Replacing residues in a minibinder against FliW

The target was the flagellar assembly factor FliW from Brevibacillus: MTQSQAIQSMELSFPDGVPGFPQLSRFQMTQEEAGQPFFSLKSLEDEQVGFWMIDPFPFFPQYEFTLAEAVKKQLQIEEGTPLSVRTVITVRNEGDVTVNLKAPIIINEEKALAKQVILNDENYGIRQPLFQRPKAASE

The starting design was a 63-residue minibinder: IRKSDLIRLIERKIRKYTKAAAEAEEGYKSAYRTLVRMLQRRLAKVKAIKSDEVPLPQNLSPD

Here is the predicted structure of the unmutated complex.
Amino acid sequence: MTQSQAIQSMELSFPDGVPGFPQLSRFQMTQEEAGQPFFSLKSLEDEQVGFWMIDPFPFFPQYEFTLAEAVKKQLQIEEGTPLSVRTVITVRNEGDVTVNLKAPIIINEEKALAKQVILNDENYGIRQPLFQRPKAASE
Amino acid sequence: IRKSDLIRLIERKIRKYTKAAAEAEEGYKSAYRTLVRMLQRRLAKVKAIKSDEVPLPQNLSPD
């Protein structure tokens, strides 16, 4: 299949589901536009469940965390396994779009396995503004 | 959520991020434009729904 004709997508297995939907284990992740760090994650089992996600690193270059060993085993992660990280975004009625940096989705693309992990780091919130603007001190 | 309220929310955000794309530094312009196109695709799908009430998508919040 040629890569230049369509937006890329892949099916992912979430063996533990996702928070709020532990029974949903099959999702399709689709890159929204080529070369852009925006993705959709759509349940293949419940058409009403879907999320928008980003690759957080272009927006938050210092975003980092350590994965628990149990998560590594669940995702079949070994030394050298390439991983993808996606974070859920929410477009809100009031304010700007926010990113859930507290609960990244970790993906082993080679095995098509994924898990949404809750971080223990108090520095990462669930409503981080995606676009950071210069502000006067009095904001 | 009422379909009409969701439509108004999406339309408002399309306008907001279209303006933001015009005013943003280059690094953010493409991200704002992509977000606008994502919202436009969602708007078209919502308008095609026949019901007056729709489930609230997880990626759009009324508050």
């Amino acid at each position: 299949m040629t890569q230049s004709q369509a937006i890329q997508s892949m099916e992912l297995s979430f063996p533990d589901g996702v928070p709020g939907f532990p029974q949903l284990s099959r999702f399709q992740m689709t890159q929204e536009e080529a070369g852009q760090p925006f993705f959709s994650l759509k349940s293949l089992e419940d058409e009403q469940v879907g999320f928008w996600m980003i690759d957080p690193f272009p927006f938050f270059p210092q975003y980092e965390f350590t994965l628990a060993e149990a998560v590594k085993k669940q995702l079949q992660i070994e030394e050298g396994t390439p991983l993808s990280v996606r974070t859920v975004i929410t477009v809100r009625n009031e304010g700007d779009v926010t990113v859930n940096l507290k609960a990244p989705i970790i993906i082993n693309e080679e095995k098509a396995l994924a898990k949404q992990v809750i971080l223990n780091d108090e520095n990462y919130g669930i409503r981080q503004p995606l676009f950071q603007r210069p502000k006067a001190a009095s904001e | 959520i009422r379909k009409s309220d969701l439509i108004r929310l999406i339309e408002r955000k399309i306008r907001k991020y279209t303006k933001a794309a015009a005013e943003a530094e280059e690094g953010y312009k493409s991200a704002y434009r992509t977000l606008v196109r994502m919202l436009q695709r969602r708007l078209a799908k919502v308008k095609a729904i026949k019901s007056d009430e729709v489930p609230l998508p997880q990626n759009l919040s009324p508050d």

The site combined strands bearing target F38, F51, W52 and V91 with the surrounding loops. The binder's first helix lay along target V91 to V97. Its second helix covered the aromatic target residues F38, W52, F59 and F131 and reached the acidic E32 and E33, while its tail paired backbone to backbone with target V91 and N93. All structures and binding effects described here were computed, and none was measured. Each variant was made from, and compared with, the best design so far, called the incumbent.

The variant K16H/S30N/R42A was predicted to leave binding about the same, so the starting design remained the incumbent. Histidine at binder position 16 gave up the lysine's salt bridge to target D96 but hydrogen-bonded to the backbone of target N93 as well as G95, perhaps an even trade. Binder N30 only grazed target Q36, as serine had, and A42 still reached target W52.

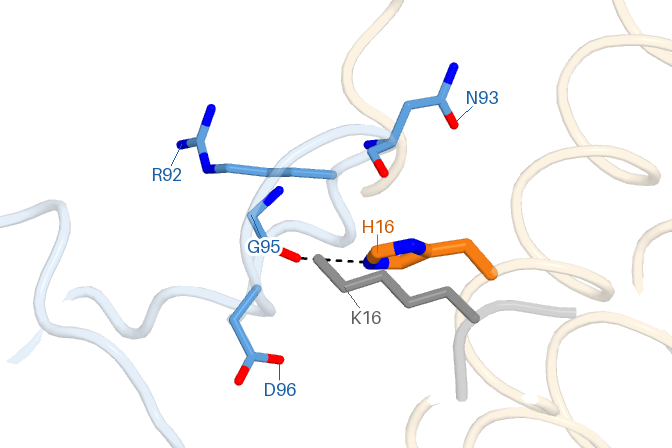
K16H beside target R92, N93, G95 and D96, with the old side chain gray, the new one orange and target residues blue. Throughout, dashed lines are the polar contacts of just the one model drawn; the discussion ignores those that don't recur across predictions.

R12K/A31S/N59P was predicted to boost binding and became the incumbent. In the tail, binder P59 kept the backbone hydrogen bond to target V91 and packed against target F51 as well as W52. Proline offers a nonpolar ring and restricts the backbone, which may suit a tail lying on aromatic residues, though its share of the gain was not isolated. Binder K12 rested against target N93 where arginine had hydrogen-bonded, and S31 kept alanine's aromatic neighbors.

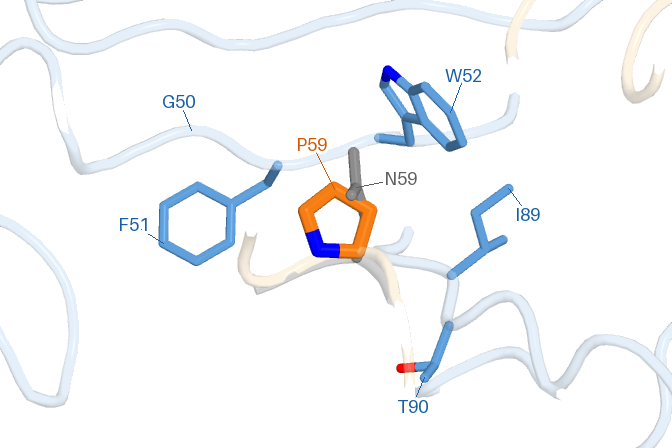
N59P beside target G50, F51, W52, I89 and T90.

With L9H/E25L/L35I, predicted binding hardly moved, and the incumbent stayed. Binder I35 retained leucine's packing on target F38 and F131 and added V91, a conservative exchange in a hydrophobic patch. Binder positions 9 and 25 had only brushed the target, so losing those contacts probably cost little.

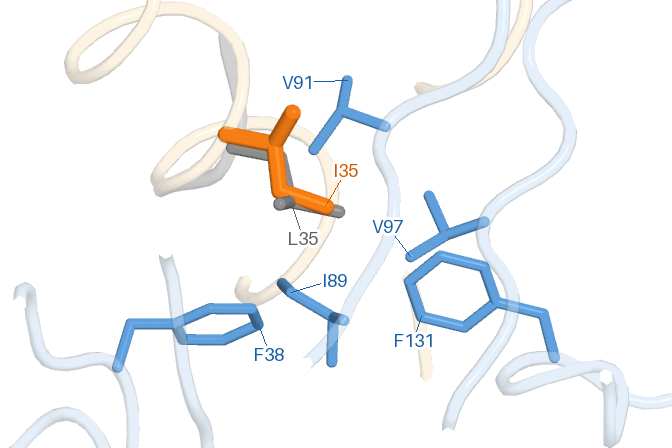
L35I among target F38, I89, V91, V97 and F131.

S30T/S31D likewise made little difference to predicted binding and was not kept. Binder T30 remained marginal to target Q36, and D31 packed on target F38, F59 and F131 as serine had. A carboxylate is an unlikely partner for phenylalanines, yet this short one was accommodated, even though binder T34 lost its hydrogen bonds to target E33 and Q36.

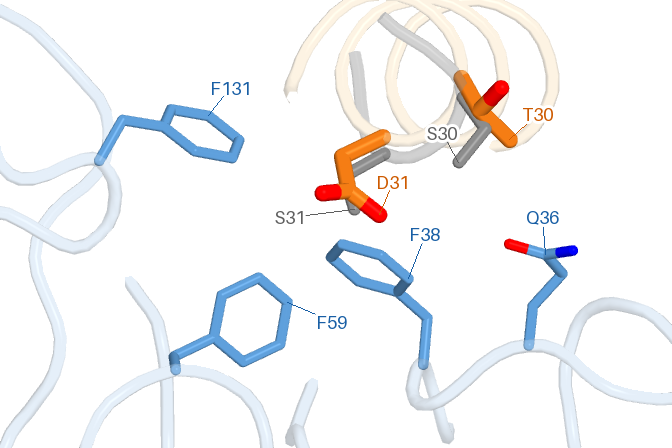
S31D and S30T near target Q36, F38, F59 and F131.

K13W/P55K was predicted to diminish binding sharply. Binder K13 had hydrogen-bonded to target N93 and the backbone of V91; tryptophan instead packed on target V91 and G95 and bonded to the N93 backbone. Neighboring binder K12 and K16 lost contact with target N93, suggesting that the bulky indole disturbed the fit to this loop. In the tail, K55 also gave up most of proline's contact with target Q48, so either replacement could have been responsible.

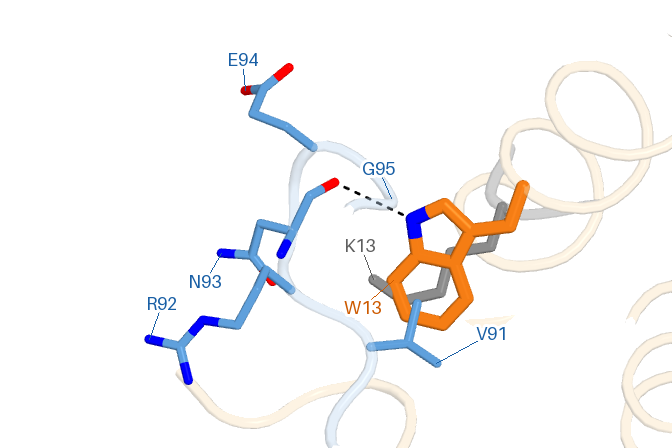
K13W against target V91 through G95.

For K12L/Y17A/R42K, the prediction was diminished binding. Binder Y17 had packed on target V91 and R92 and hydrogen-bonded to the backbone of R92 and V97, whereas alanine made no lasting contact. Removing both ring and hydroxyl was a plausible cause, although binder L12 also drew away from target N93. Binder K42 stayed on target W52.

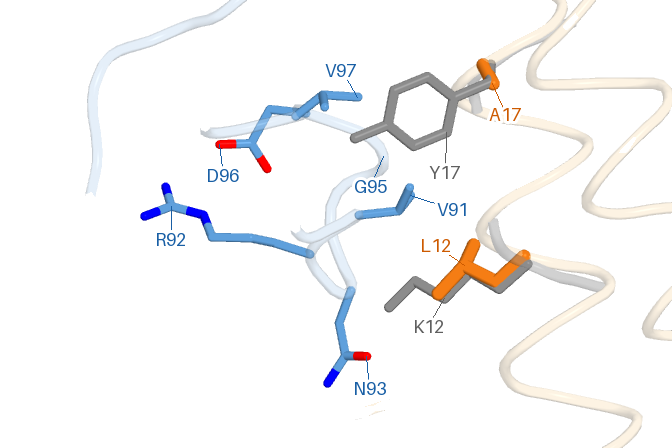
Y17A and K12L along target V91 to N93 and G95 to V97.

A large drop in predicted binding followed L35M/R42S, and the variant could not be placed reliably on the target. Binder L35 had packed on target F38 and F131, and R42 on target W52. Flexible methionine may have filled the patch less well than branched leucine or isoleucine. Since alanine had been tolerated at position 42, simply shortening that side chain was a weak explanation.

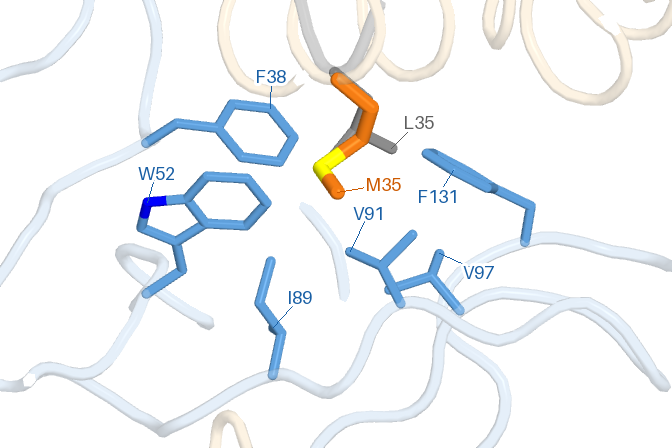
L35M, laid onto the earlier design's pose, among target F38, W52, I89, V91, V97 and F131.

L60M/D63E was predicted to bind about as well as the incumbent, which was retained. Binder M60 packed on target F51 where leucine had touched W52, exchanging one aromatic partner for another. Binder E63 lost aspartate's packing and backbone hydrogen bond with target E94, suggesting that the tip of the tail contributed little in this design.

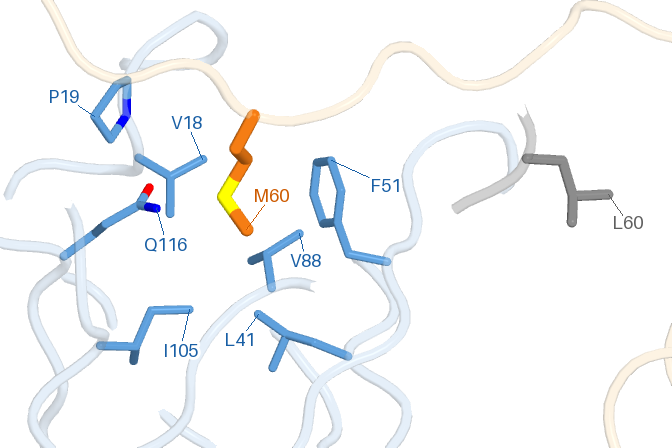
L60M near target V18, P19, L41 and F51, with the old binder laid onto the new pose.

K13F/K45E was predicted to boost binding and took over as the incumbent. Binder F13 traded lysine's hydrogen bonds for packing across target V91, R92 and N93. Around it, binder K12, S61 and P62 gained hydrogen bonds to target N93. A flat ring smaller than tryptophan's may have seated this loop well between helix and tail. Position 45 had no stable target contact before or after, making F13 the likelier contributor, though an indirect effect of the charge reversal remained possible.

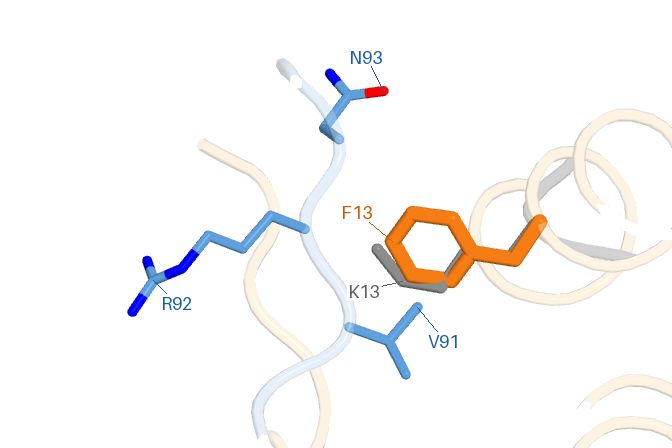
K13F against target V91, R92 and N93.

F13D/R37Y/R42I was predicted to diminish binding greatly and yielded no dependable bound structure. Aspartate removed the ring that had covered target V91 to N93 and brought negative charge toward a loop containing target E94 and D96. Tyrosine could not replace the salt bridge from binder R37 to target E33, and isoleucine altered the side chain facing target W52. Any of these could have contributed.

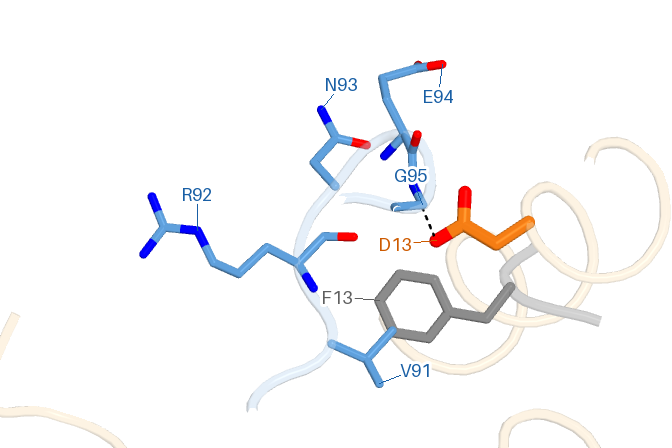
F13D beside target V91 through G95.

Predicted binding also fell steeply with K16I/Y32W/M38N, whose placement was uncertain. Binder K16 had hydrogen-bonded to the backbone of target R92, N93 and G95, which an isoleucine side chain cannot do. Binder Y32 had bonded to target D96 and packed on F131, while M38 had lain against target E32, F38 and W52. Short, polar asparagine was probably a poor substitute against those aromatic rings.

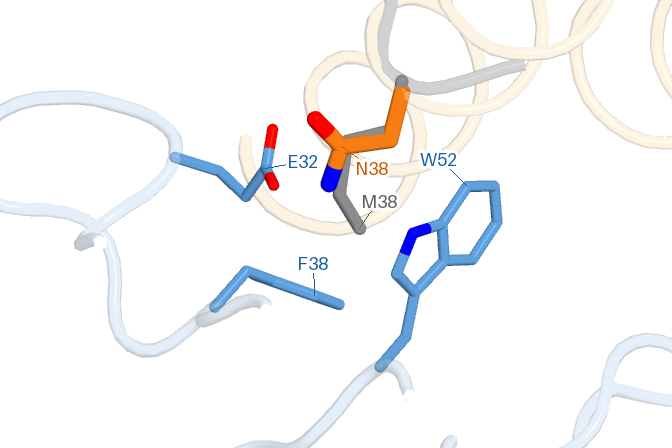
M38N, laid onto the earlier design's pose, near target E32, F38 and W52.

S30G/S31E/T34P was predicted to diminish binding severely, with no convincing docked arrangement. Binder T34 had hydrogen-bonded to target E33 and Q36 and packed on F38. Proline removed its hydroxyl and, together with glycine at position 30, probably destabilized the second helix. Glutamate at binder position 31 may also have crowded target F38, F59 and F131, where the shorter aspartate had fitted.

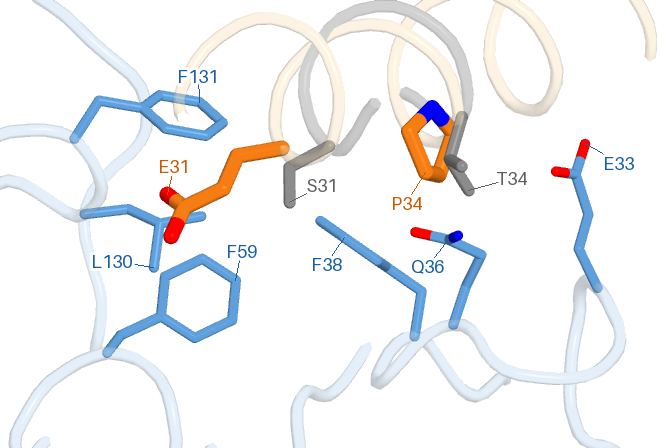
T34P and S31E, laid onto the earlier design's pose, near target E33, Q36, F38, F59, L130 and F131.

Y17F/Y32L/L35D brought a large predicted loss, and its position on the target was unresolved. Both binder tyrosines had hydrogen-bonded to target D96, and Y17 also to the V97 backbone; neither replacement had a hydroxyl to do so. Binder L35 had only light contacts in this incumbent, but its surroundings, target W52, V91, V97 and F131, were hydrophobic, so burying aspartate there would probably be costly.

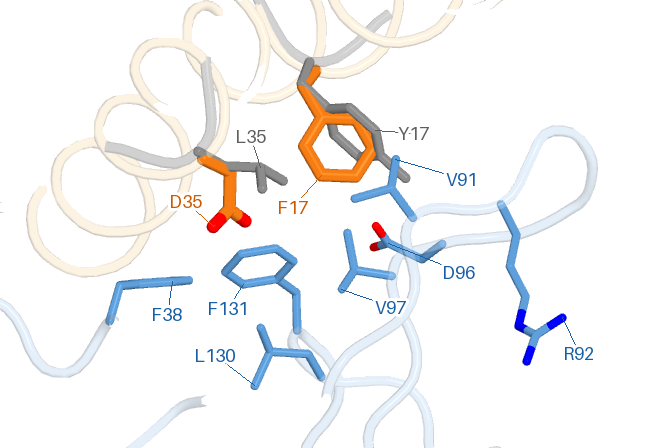
Y17F and L35D, laid onto the earlier design's pose, near target F38, V91, R92, D96, V97, L130 and F131.

L9N/Y28W was predicted to diminish binding substantially. Binder N9 lost leucine's packing on target N93, while W28 kept tyrosine's contact with target F131 and added F59. Farther away, binder Q58 lost its hydrogen bond to the backbone of target G50, and L60 left target W52. The larger ring may have shifted the fit, but the local contacts did not explain so large a loss.

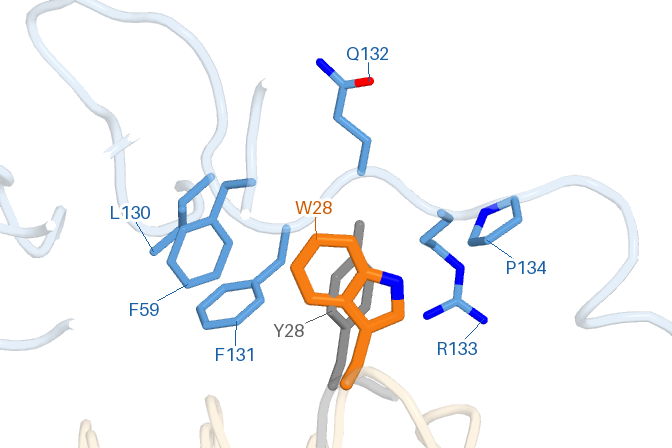
Y28W near target F59 and L130 through P134.

For Y28F/L39F/Q58K, predicted binding was far weaker and no trustworthy complex emerged. Binder F28 lacked the hydroxyl of the tyrosine that had rested on target F131, and F39 added bulk where leucine had met target W52. Lysine replaced binder Q58, which had packed on target F51 and hydrogen-bonded to the G50 backbone. Crowding or a loosened tail were both plausible causes.

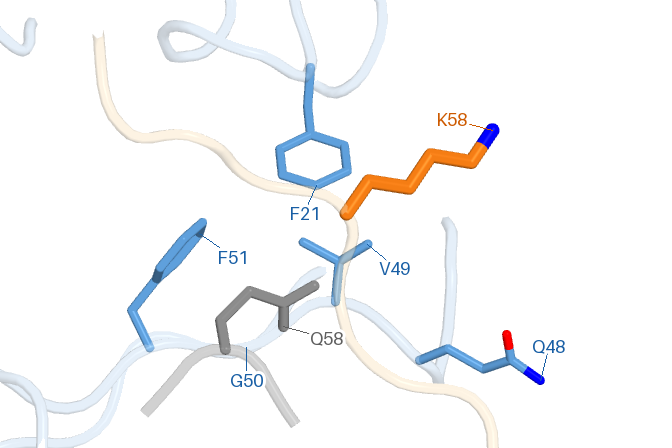
Q58K, laid onto the earlier design's pose, near target F21 and Q48 through F51.

F13Y/R41F was also predicted to diminish binding markedly, leaving the bound geometry in doubt. Tyrosine added only a hydroxyl to the binder ring lying on target V91 to N93, though there may have been no room for it. The more drastic chemical change was at binder position 41, where phenylalanine could not form arginine's salt bridges to target E32 and E33.

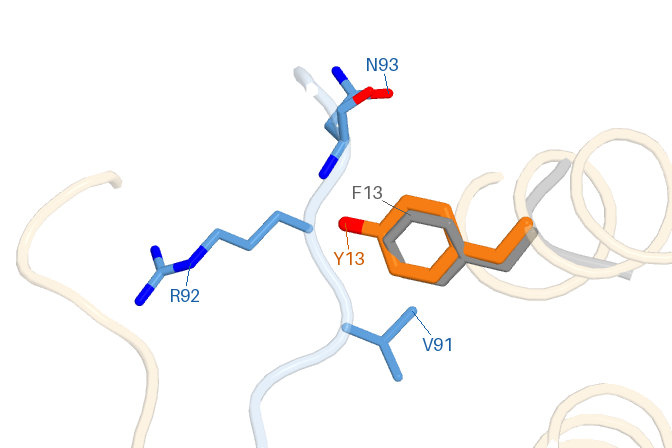
F13Y, laid onto the earlier design's pose, against target V91, R92 and N93.

With L9Q/Y28H/L60R, predicted binding dropped heavily and the binder shifted on the target. Binder L60 had packed on target W52 and V91, whereas arginine found no consistent partner. Charge may have been unwelcome where nonpolar methionine had been accepted. Binder Q9 and H28 kept only faint contact with target N93 and F131, respectively, so the interface loosened in several places.

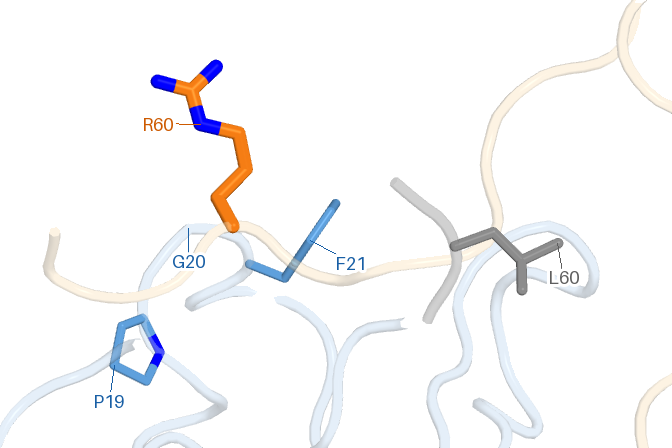
L60R near target P19, G20 and F21, with the old binder laid onto the new pose.

Y17R/M38L/R41N was predicted to diminish binding strongly and gave no reliable placement. Arginine removed the binder ring that had packed on target V91 and V97. Leucine may have lacked methionine's reach across target E32, F38 and W52, and short, neutral asparagine could not sustain the salt bridges of binder R41. The separate effects were not resolved.

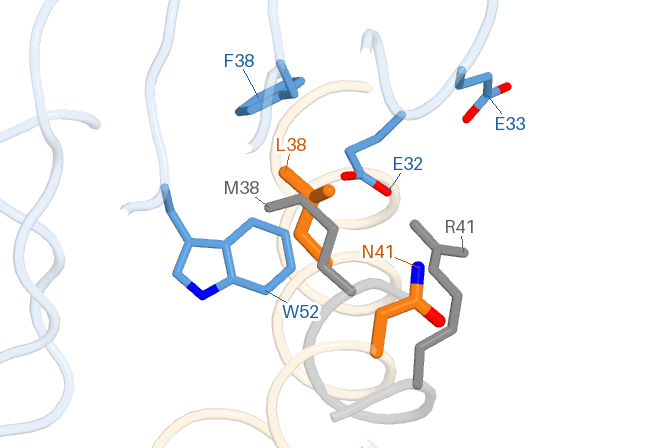
M38L and R41N near target E32, E33, F38 and W52.

R37K/R42Q/P62L was predicted to boost binding and became the incumbent. Each replacement preserved its predecessor's contacts: binder K37 formed a salt bridge with target E33, Q42 packed on target W52, and L62 hydrogen-bonded through its backbone to target N93. Elsewhere, binder K16 gained a salt bridge to target D96, S30 a hydrogen bond to target Q36, and L35 packing on target W52, while some other contacts lapsed. The gain may have reflected a subtle resettling and could not be assigned to one replacement.

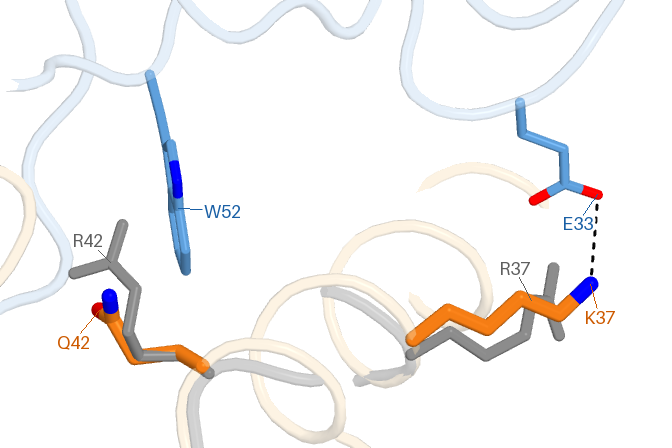
R37K and R42Q beside target E33 and W52.

That variant was the best overall, carrying R12K/K13F/A31S/R37K/R42Q/K45E/N59P/P62L. It was predicted to bind far better than the starting design, with a confidently modelled interface. Its sequence was: IRKSDLIRLIEKFIRKYTKAAAEAEEGYKSSYRTLVKMLQRQLAEVKAIKSDEVPLPQPLSLD

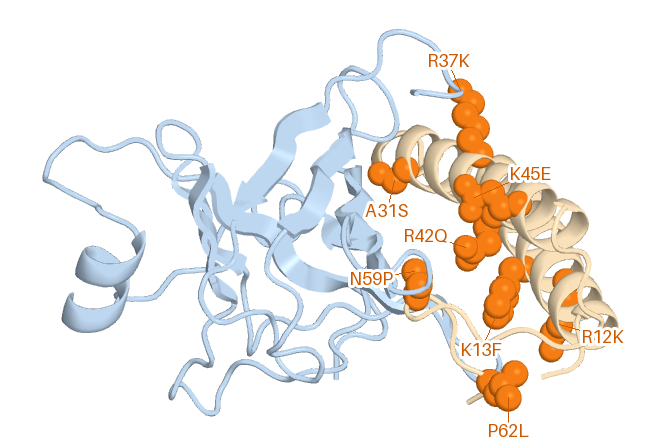
The final complex, with the target pale blue, the binder pale orange and side chains that differ from the start shown as orange spheres.

Because replacements came in groups, the preferences of this target remained inferences. Along the target's V91 to V97 stretch, the predictions favored phenylalanine at binder position 13, a hydrogen-bond donor at 16 and tyrosine at 17. Over the target's aromatic patch, they favored tyrosines at binder positions 28 and 32, a short side chain at 31, threonine at 34, leucine or isoleucine at 35, methionine at 38 and leucine at 39. Positive side chains at binder positions 37 and 41 suited target E33 and E32. In the binder's tail, the favored pattern was Q58, P59 and a nonpolar residue at 60, with the backbone paired to target V91 and N93. Binder position 42 accepted several side chains and showed no simple rule.

The predictions disfavored variants that put charge at binder positions 35 or 60, enlarged the rings at 13 or 28, removed the tyrosine hydroxyls or the positive charges facing target E32 and E33, or placed proline and glycine within the second helix.